Researcher: The target is a DUF5615 domain-containing protein from Desulfobacterales, with this sequence: MKLYLDEDISPKVSEILRKNGIDAVSAHEKGMLGASDEEQLTFAAAKERAMVTRNRDDFITLTVQAFEALRPHKGLIIVPHTISESDFGKLAALLTTYAKNHPRGLESYTIEFLSNKSNKVEL

The starting design is a 69-residue minibinder: SRRRRRRRRRRAINTLMEQLDKLEALLERLPEGSEQARQARRMIRRLEEYIEELAEEDEEAAEIWRAYQ

A model of the two together, with the target as the first chain:
């Protein structure tokens, strides 16, 4: 799966993800730091990337709006506030596991709340 | 900062219920059995599951959610 990290997530997280073999980019690296949330979501969808954000309320609203308008959307992954903004390693590890479990990406308009508990059991 | 976390959960539940209202209204206009109707139902279910998780941690949030249903 391909990830786009919004500006509230450190580009160090995208660096670690790439070292783990995950195709990830950040708003910092794509020159999107002046862009609105809607512009970033549109950019991510055009590049077939799931949006990764800490900004739950705004991006859920934008996801429903994109659905209403039939605009492209490749999934939304919400990072819980229980993961510290400075714990790049933990967030990168959770996202790596999630991405490897979804190699083809998310269905359009998927809303996922990233679990701080990694207790998935594959059958 | 227990008080601040409770205010944040209540604001989140209100925002989520607003999106549920929009999705349910859209679903009523979508052809039954359509891909868009399936996607709307998926989003509704996901938001409801998350609200239920928030409500497990906060009785006032649980009261708001019960009144909505």
């Amino acid at each position: 799966m391909k990830l786009y990290l919004d500006e509230d997530i450190s580009p160090k997280v995208s660096e670690i993800l790439r070292k783990n073999g995950i195709d990830a980019v950040s708003a910092h690296e794509k020159g999107m730091l002046g862009a609105s949330d809607e512009e970033q979501l549109t950019f991510a969808a055009a590049k077939e990337r799931a949006m990764v954000t800490r900004n739950r309320d705004d991006f859920i609203t934008l996801t429903v709006q994109a659905f209403e308008a039939l605009r492209p959307h490749k999934g939304l992954i919400i990072v819980p506030h229980t993961i510290s903004e400075s714990d790049f390693g933990k967030l990168a590890a959770l996202l790596t596991t999630y991405a490897k479990n979804h190699p083809r990406g998310l269905e359009s308009y998927t809303i996922e709340f990233l679990s701080n508990k990694s207790n998935k059991v594959e059958l | 900062s227990r008080r601040r976390r409770r205010r944040r959960r209540r604001r989140a539940i209100n925002t989520l219920m607003e999106q549920l209202d929009k999705l349910e209204a859209l679903l009523e206009r979508l052809p039954e059995g359509s891909e868009q109707a399936r996607q709307a139902r998926r989003m509704i279910r996901r938001l409801e599951e998350y609200i239920e998780e928030l409500a497990e941690e906060d009785e006032e949030a649980a009261e708001i959610w019960r009144a909505y249903q």

Where do they meet?

Modeller: All the structures and binding outcomes here come from computation, and none is a measurement. Two binder helices lie across a hydrophobic patch formed by the target's helical Ile60, Val64 and Phe67, with Tyr109 on a loop and Phe113 on a strand. The binder covers it with Leu16, Leu23 and Leu26 from its first helix and Ala40, Met43 and Leu47 from its second. Around the rim are the target's charged Arg56, Asp57, Glu107 and Glu112. An arginine-rich loop precedes the binder's first helix.

Researcher: What does Gln19Thr do in the first helix?

Modeller: The mutant is a poorer predicted binder than the start, which remains the working design. Gln19 lies against the target's Ile60, Thr61 and Val64 and hydrogen-bonds to Thr61. The shorter threonine reaches only Val64. Binder Lys22 gains a salt bridge to Glu68, but contacts with the target's His81, Asp57 and Tyr109 go elsewhere. A side chain that branches close to the backbone may sit awkwardly in this helix.

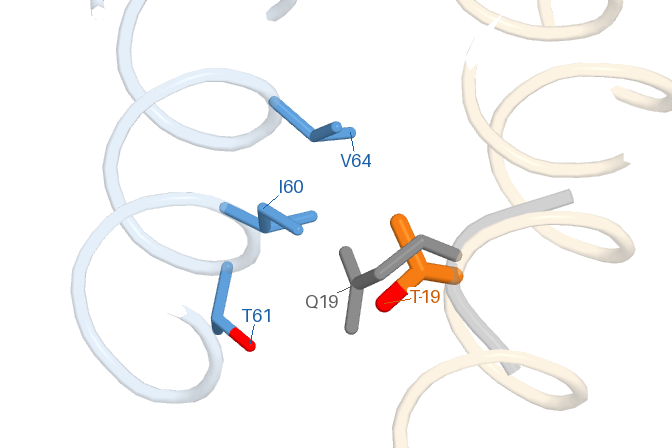
Gln19Thr beside target Ile60, Thr61 and Val64, with the old side chain gray, the new one orange and the target's residues blue. Here and below, any dashes link polar atoms that lie close in one sampled model; the text goes by what most predictions agree on, which may be fewer bonds.

Researcher: And Tyr50Phe, in the second helix?

Modeller: Predicted affinity is about the same, so the working design stands. Removing the hydroxyl removes the hydrogen bond to the target's Arg56, and the packing there goes too, while the ring still rests on Phe113. That link to Arg56 seems dispensable.

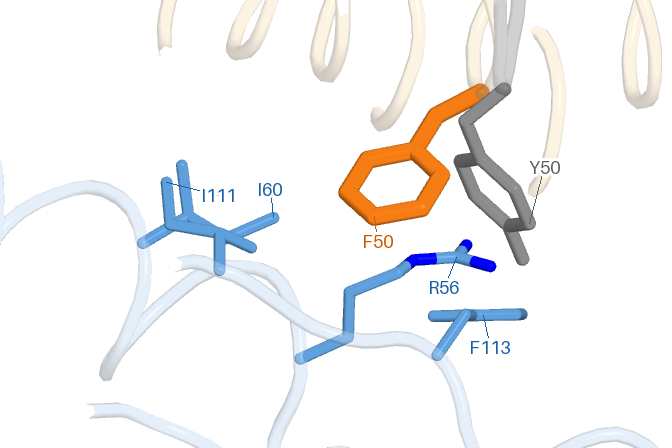
Tyr50Phe with target Arg56, Ile60, Ile111 and Phe113.

Researcher: How does Gln19Ala/Arg46Lys/Tyr50Glu compare?

Modeller: It is predicted to bind more tightly and becomes the working design. In the second helix, Lys46 keeps arginine's salt bridge to the target's Glu112 and its contact with Phe113, and adds Ile111. Glu50 stays against Phe113 and replaces tyrosine's hydrogen bond to Arg56 with a salt bridge. Binder Leu47 now reaches Phe113 too.

Ala19 only grazes Ile60 and Val64, so a design can improve without glutamine's bond to Thr61. Alanine favors helices, which may distinguish it from threonine, but no single mutation can take the credit.

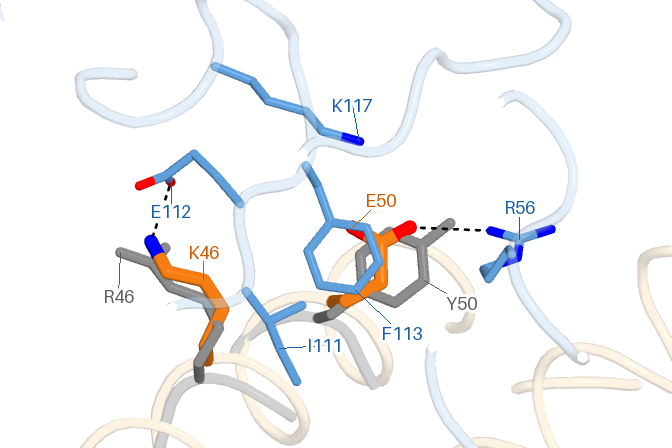
Arg46Lys and Tyr50Glu with target Arg56, Ile111, Glu112, Phe113 and Lys117.

Researcher: What about Arg42Asn, also in the second helix?

Modeller: It scores level with the working design in the predictions and is not kept. Arg42 lies along the target's Glu107, forms a salt bridge with it, and hydrogen-bonds to Thr110 and the Ser108 backbone. Asparagine just brushes Glu107, and binder Lys46 slips off Ile111 and Phe113. The contacts don't explain why so much loss costs so little, though exposed polar bonds often gain little over bonds to water.

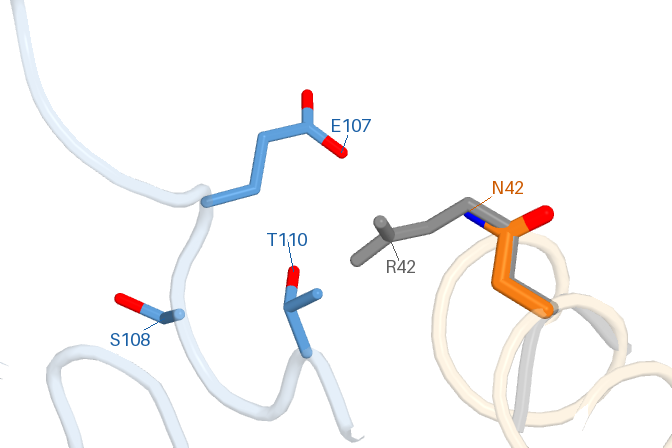
Arg42Asn with target Glu107, Ser108 and Thr110.

Researcher: Take Ala12Ile/Leu16Phe/Arg38Glu, spread over the loop and both helices.

Modeller: Predicted affinity falls, and the working design stays. Ala12 and Leu16 touch the target only lightly, whereas Ile12 presses against Arg56 and Phe16 against Arg56, Ile60 and Phe113. Glu38 gives up arginine's salt bridge to the target's Glu107, and binder Arg42 loosens its hold on that loop. Crowding near Arg56 or an acid facing an acidic loop could be responsible, and this mutant cannot separate them.

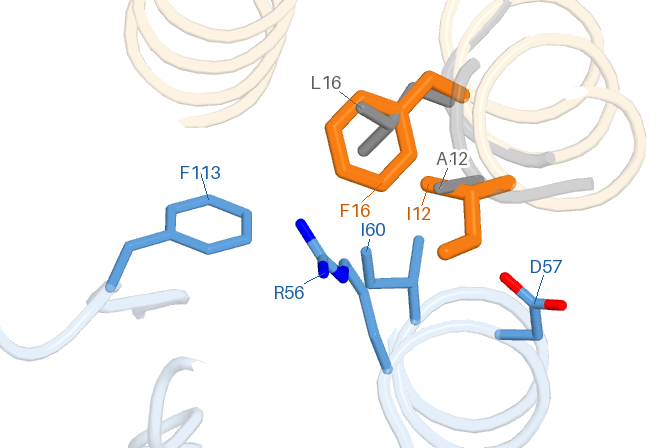
Leu16Phe and Ala12Ile with target Arg56, Asp57, Ile60 and Phe113.

Researcher: What happens with Arg4Ala in the opening loop?

Modeller: The model gives essentially the same affinity, so Arg4 stays. Neither side chain has a lasting contact with the target. Binder Glu35 is no longer close to the like-charged Glu107 of the target, with no evident benefit.

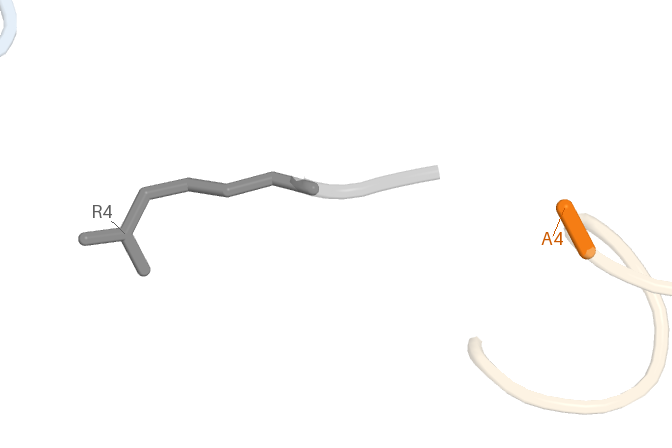
Arg4Ala with the old binder laid onto the new pose and no target residue close enough to draw.

Researcher: And Arg29Lys, in the first helix?

Modeller: Predicted binding holds steady, and the mutation is set aside. Arg29 skims the target's Glu68, while lysine keeps the charge but makes no regular contact. So faint a touch probably contributes little.

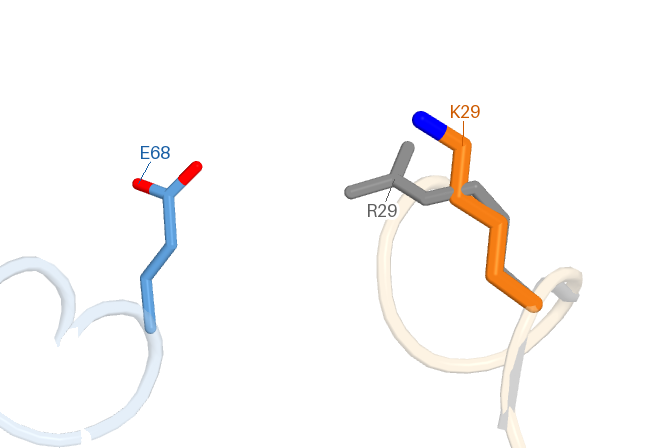
Arg29Lys with target Glu68.

Researcher: What does Arg42Ala give?

Modeller: The mutant is neither a better nor a poorer predicted binder, and the working design keeps Arg42. Alanine loses all of arginine's links to the target's Glu107, Ser108 and Thr110, and binder Lys46 leaves Ile111. Together with the asparagine result, this suggests that the polar network is optional.

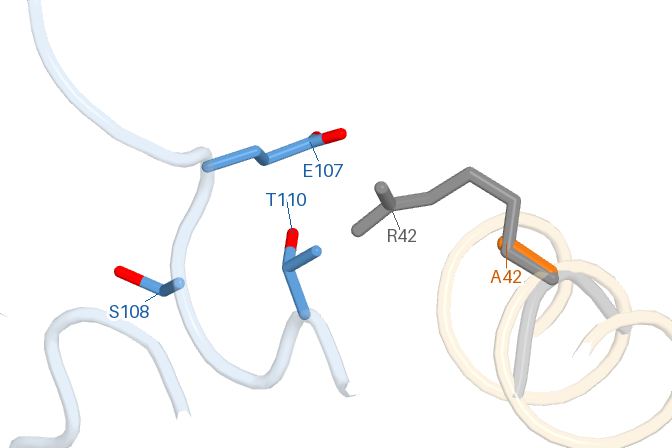
Arg42Ala with target Glu107, Ser108 and Thr110.

Researcher: How about Ala12Gly, in the loop just before the first helix?

Modeller: Predicted affinity rises, making this the working design. Ala12 has only glancing contact with the target's Arg56 and Asp57, but Gly12 hydrogen-bonds to Arg56 through its backbone. Binder Thr15 gains a hydrogen bond to Asp57, and Leu16 settles against Arg56. Glycine's small size and flexibility plausibly let the backbone come closer. Binder Glu50 loses its salt bridge to Arg56, so the improved design does without that pairing.

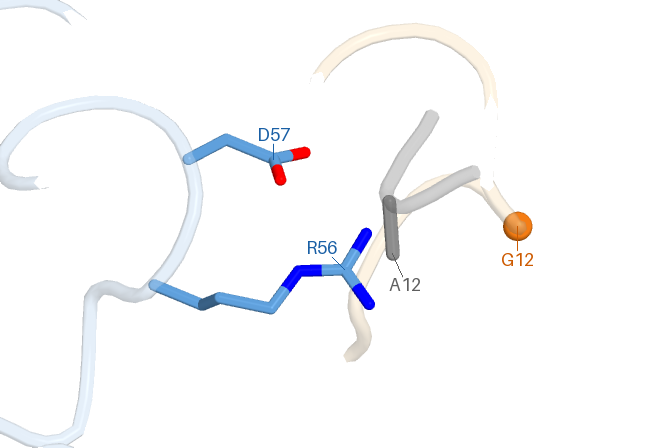
Ala12Gly with target Arg56 and Asp57.

Researcher: And its loop neighbor, with Arg11Lys?

Modeller: That leaves predicted affinity where it is, and the working design too. The charge is conserved, and neither residue engages the target consistently. Binder Gln36 gains contact with the target's Leu70, to no apparent effect.

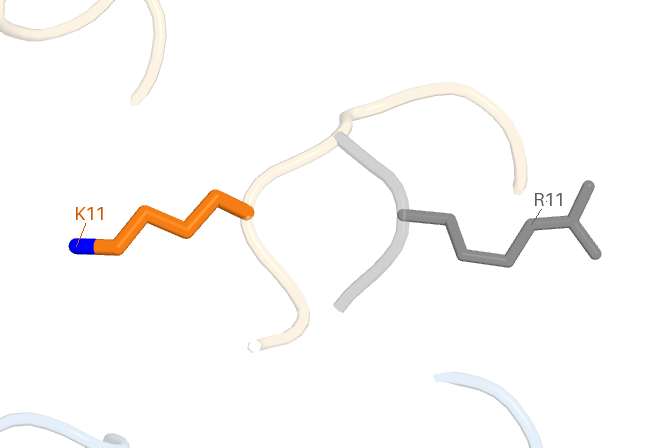
Arg11Lys with the old binder laid onto the new pose and no target residue near enough to show.

Researcher: Where does Arg4Glu/Gln36Arg/Glu50Leu come out?

Modeller: It is predicted to bind more weakly and is dropped. Position 4 stays clear of the target. In the second helix, Arg36 turns glutamine's light touch on the target's Phe67 and Leu70 into firm packing and hydrogen-bonds to the Phe67 backbone. Leu50 keeps Phe113 and adds Arg56. Meanwhile, the binder's Gly12 and Leu16 lose Arg56, and Thr15 loses its bond to Asp57. Leucine may be disturbing that corner, though the combined mutations leave the cause uncertain.

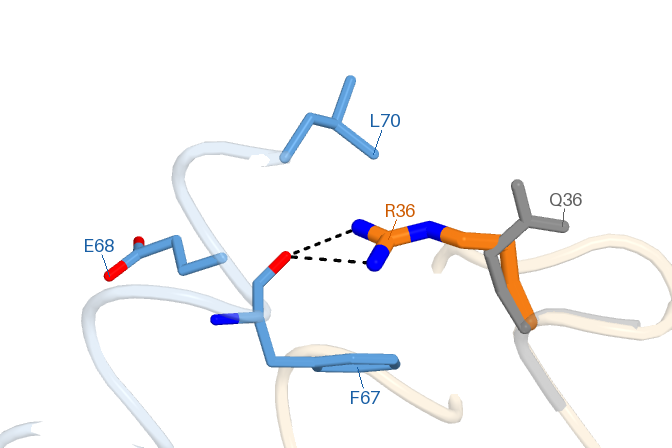
Gln36Arg with target Phe67, Glu68 and Leu70.

Researcher: What of Arg2Lys/Arg11Leu/Arg38Asn?

Modeller: Predicted affinity is much the same, so none is carried forward. Lys2 loses arginine's salt bridge to the target's Glu7, Asn38 loses the one to Glu107, and Leu11 comes just within reach of Arg56 and His81. The binder also shifts on the target, with its Gln36 bonding to the Phe67 backbone and its Met43 leaving Ile111. Those salt bridges look expendable, although the shift complicates the reading.

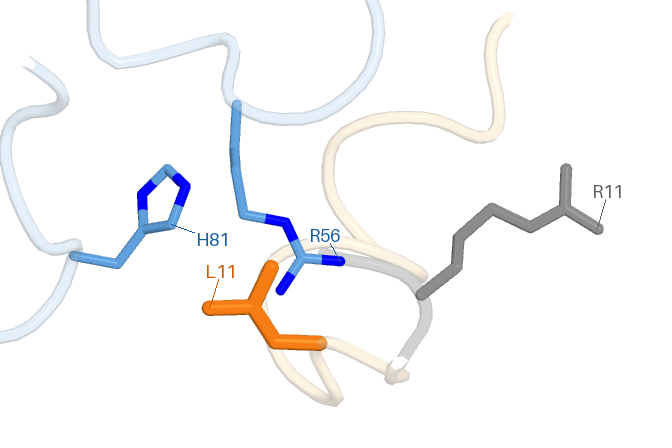
Arg11Leu with target Arg56 and His81, the old binder laid onto the new pose.

Researcher: Does Ala25Ser in the first helix matter?

Modeller: It makes no clear difference to predicted binding, and Ala25 stays. Neither residue meets the target, so the added hydroxyl has no partner there. Binder Leu30 picks up contact with the target's Phe67 without altering the result.

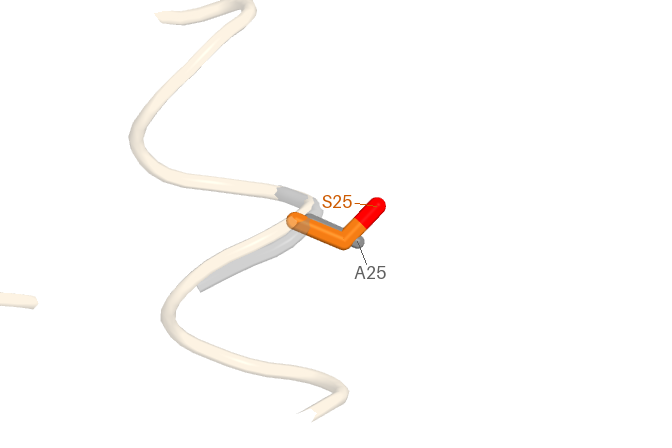
Ala25Ser, with no target residue close enough to draw.

Researcher: And Arg11Lys/Glu18Arg/Gln36Arg?

Modeller: Its predicted affinity matches the working design's, which is retained. Positions 11 and 18 stay out of contact, even with the charge reversed at 18 in the first helix. Arg36 again lies against the target's Phe67 and Leu70 and bonds to the Phe67 backbone. Those additions bring no net gain, but they also make Arg36 a less likely cause of the earlier decline.

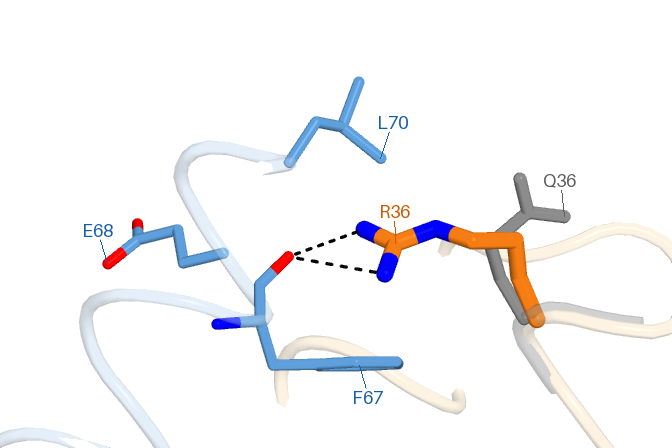
Gln36Arg with target Phe67, Glu68 and Leu70.

Researcher: What about Glu49Gly in the second helix?

Modeller: Predicted binding is effectively unchanged, and Glu49 remains. Neither residue holds a contact with the target. Glycine tends to destabilize helices, but no penalty shows here.

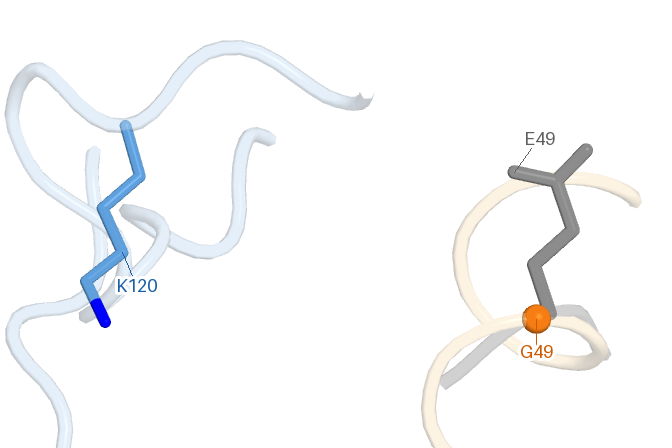
Glu49Gly with target Lys120.

Researcher: How does Arg3Glu/Arg6Ile/Glu50Asp fare?

Modeller: Predicted affinity is far lower, so the working design stands. Position 3 has no target contact either way, and Ile6 loses arginine's salt bridge to the target's Asp8. Asp50 still touches Phe113, but the binder moves. Despite new contacts, including a salt bridge from its Glu57 to the target's Lys117, its Met43 leaves Ile111, Lys46 leaves Phe113 and Leu47 leaves Ile60. That lost hydrophobic packing may explain the drop. The trigger could be the less positive loop, the shorter and less helix-friendly aspartate, or both.

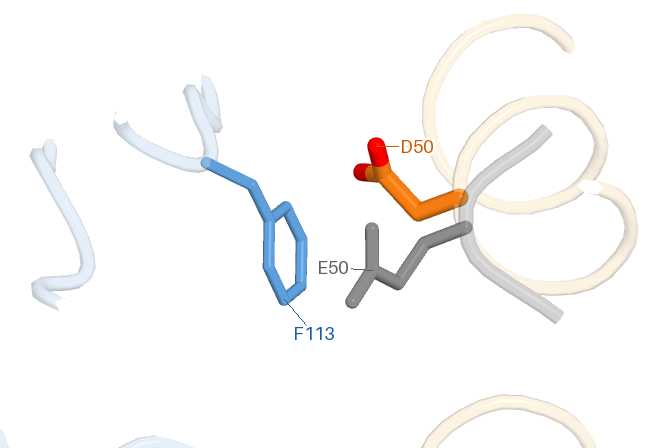
Glu50Asp with target Phe113.

Researcher: And Glu50Leu by itself?

Modeller: This is a poorer predicted binder, and Glu50 stays. Glutamate rests on the target's Phe113, while leucine also reaches Arg56 and Leu123, and binder Leu16 gains Ile60. Yet the binder's Gly12 and Leu16 again lose Arg56, and Thr15 loses its bond to Asp57. Leucine alone therefore reproduces the disruption seen in Arg4Glu/Gln36Arg/Glu50Leu. Its extra packing apparently comes at the expense of a more useful arrangement around Arg56.

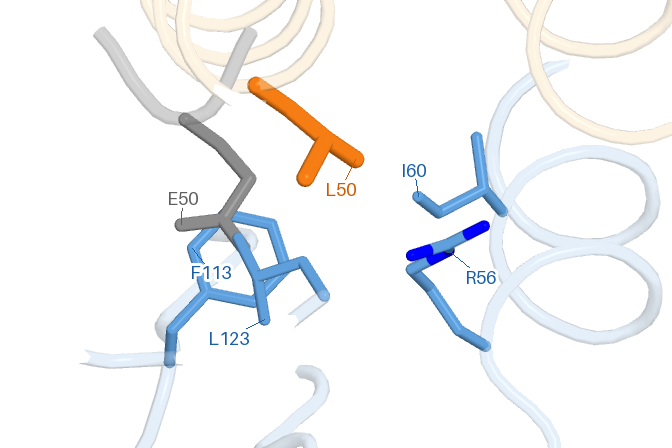
Glu50Leu with target Arg56, Ile60, Phe113 and Leu123.

Researcher: Which design is best overall?

Modeller: The one carrying Ala12Gly/Gln19Ala/Arg46Lys/Tyr50Glu. It is a better predicted binder than the start, and its modelled interface is confident. Its sequence is: SRRRRRRRRRRGINTLMEALDKLEALLERLPEGSEQARQARRMIRKLEEEIEELAEEDEEAAEIWRAYQ

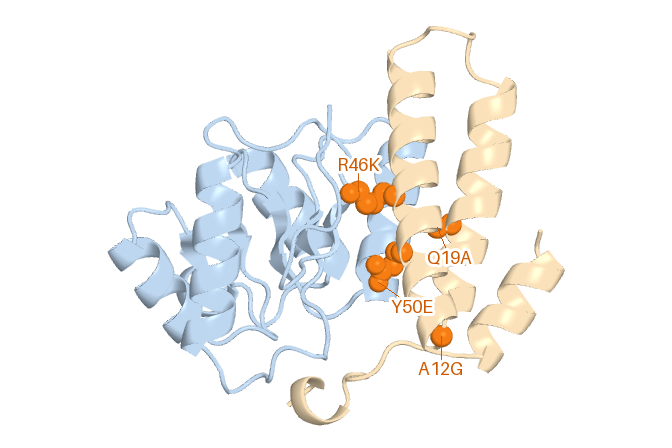
The whole final complex, with the target pale blue, the binder pale orange and side chains that differ from the start as orange spheres.

Researcher: So what does this target want from a binder?

Modeller: The predictions favor a hydrophobic center, with the binder's Leu23, Leu26, Ala40, Met43 and Leu47 covering the target's Ile60, Val64, Phe67, Tyr109, Ile111 and Phe113. Those binder positions are never varied, so their role is inferred from contacts.

At the edge, the clearest preference is glycine at binder position 12, whose backbone bonds to the target's Arg56 while binder Thr15 engages Asp57 and Leu16 leans on Arg56. A small alanine at 19, lysine at 46 and glutamate at 50 are favored as a set, with the lysine spanning the target's Ile111, Glu112 and Phe113. Binder positions 38 and 42 appear not to need their salt bridges to the target's Glu107.

The predictions disfavor threonine at 19 and leucine at 50. Bulk at 12 and 16 with an acid at 38 is disfavored as a combination, as is, more strongly, aspartate at 50 with a less positive opening loop. Added contacts are no reliable gain, especially when they displace the binder's hydrogen bonds to Arg56 and Asp57.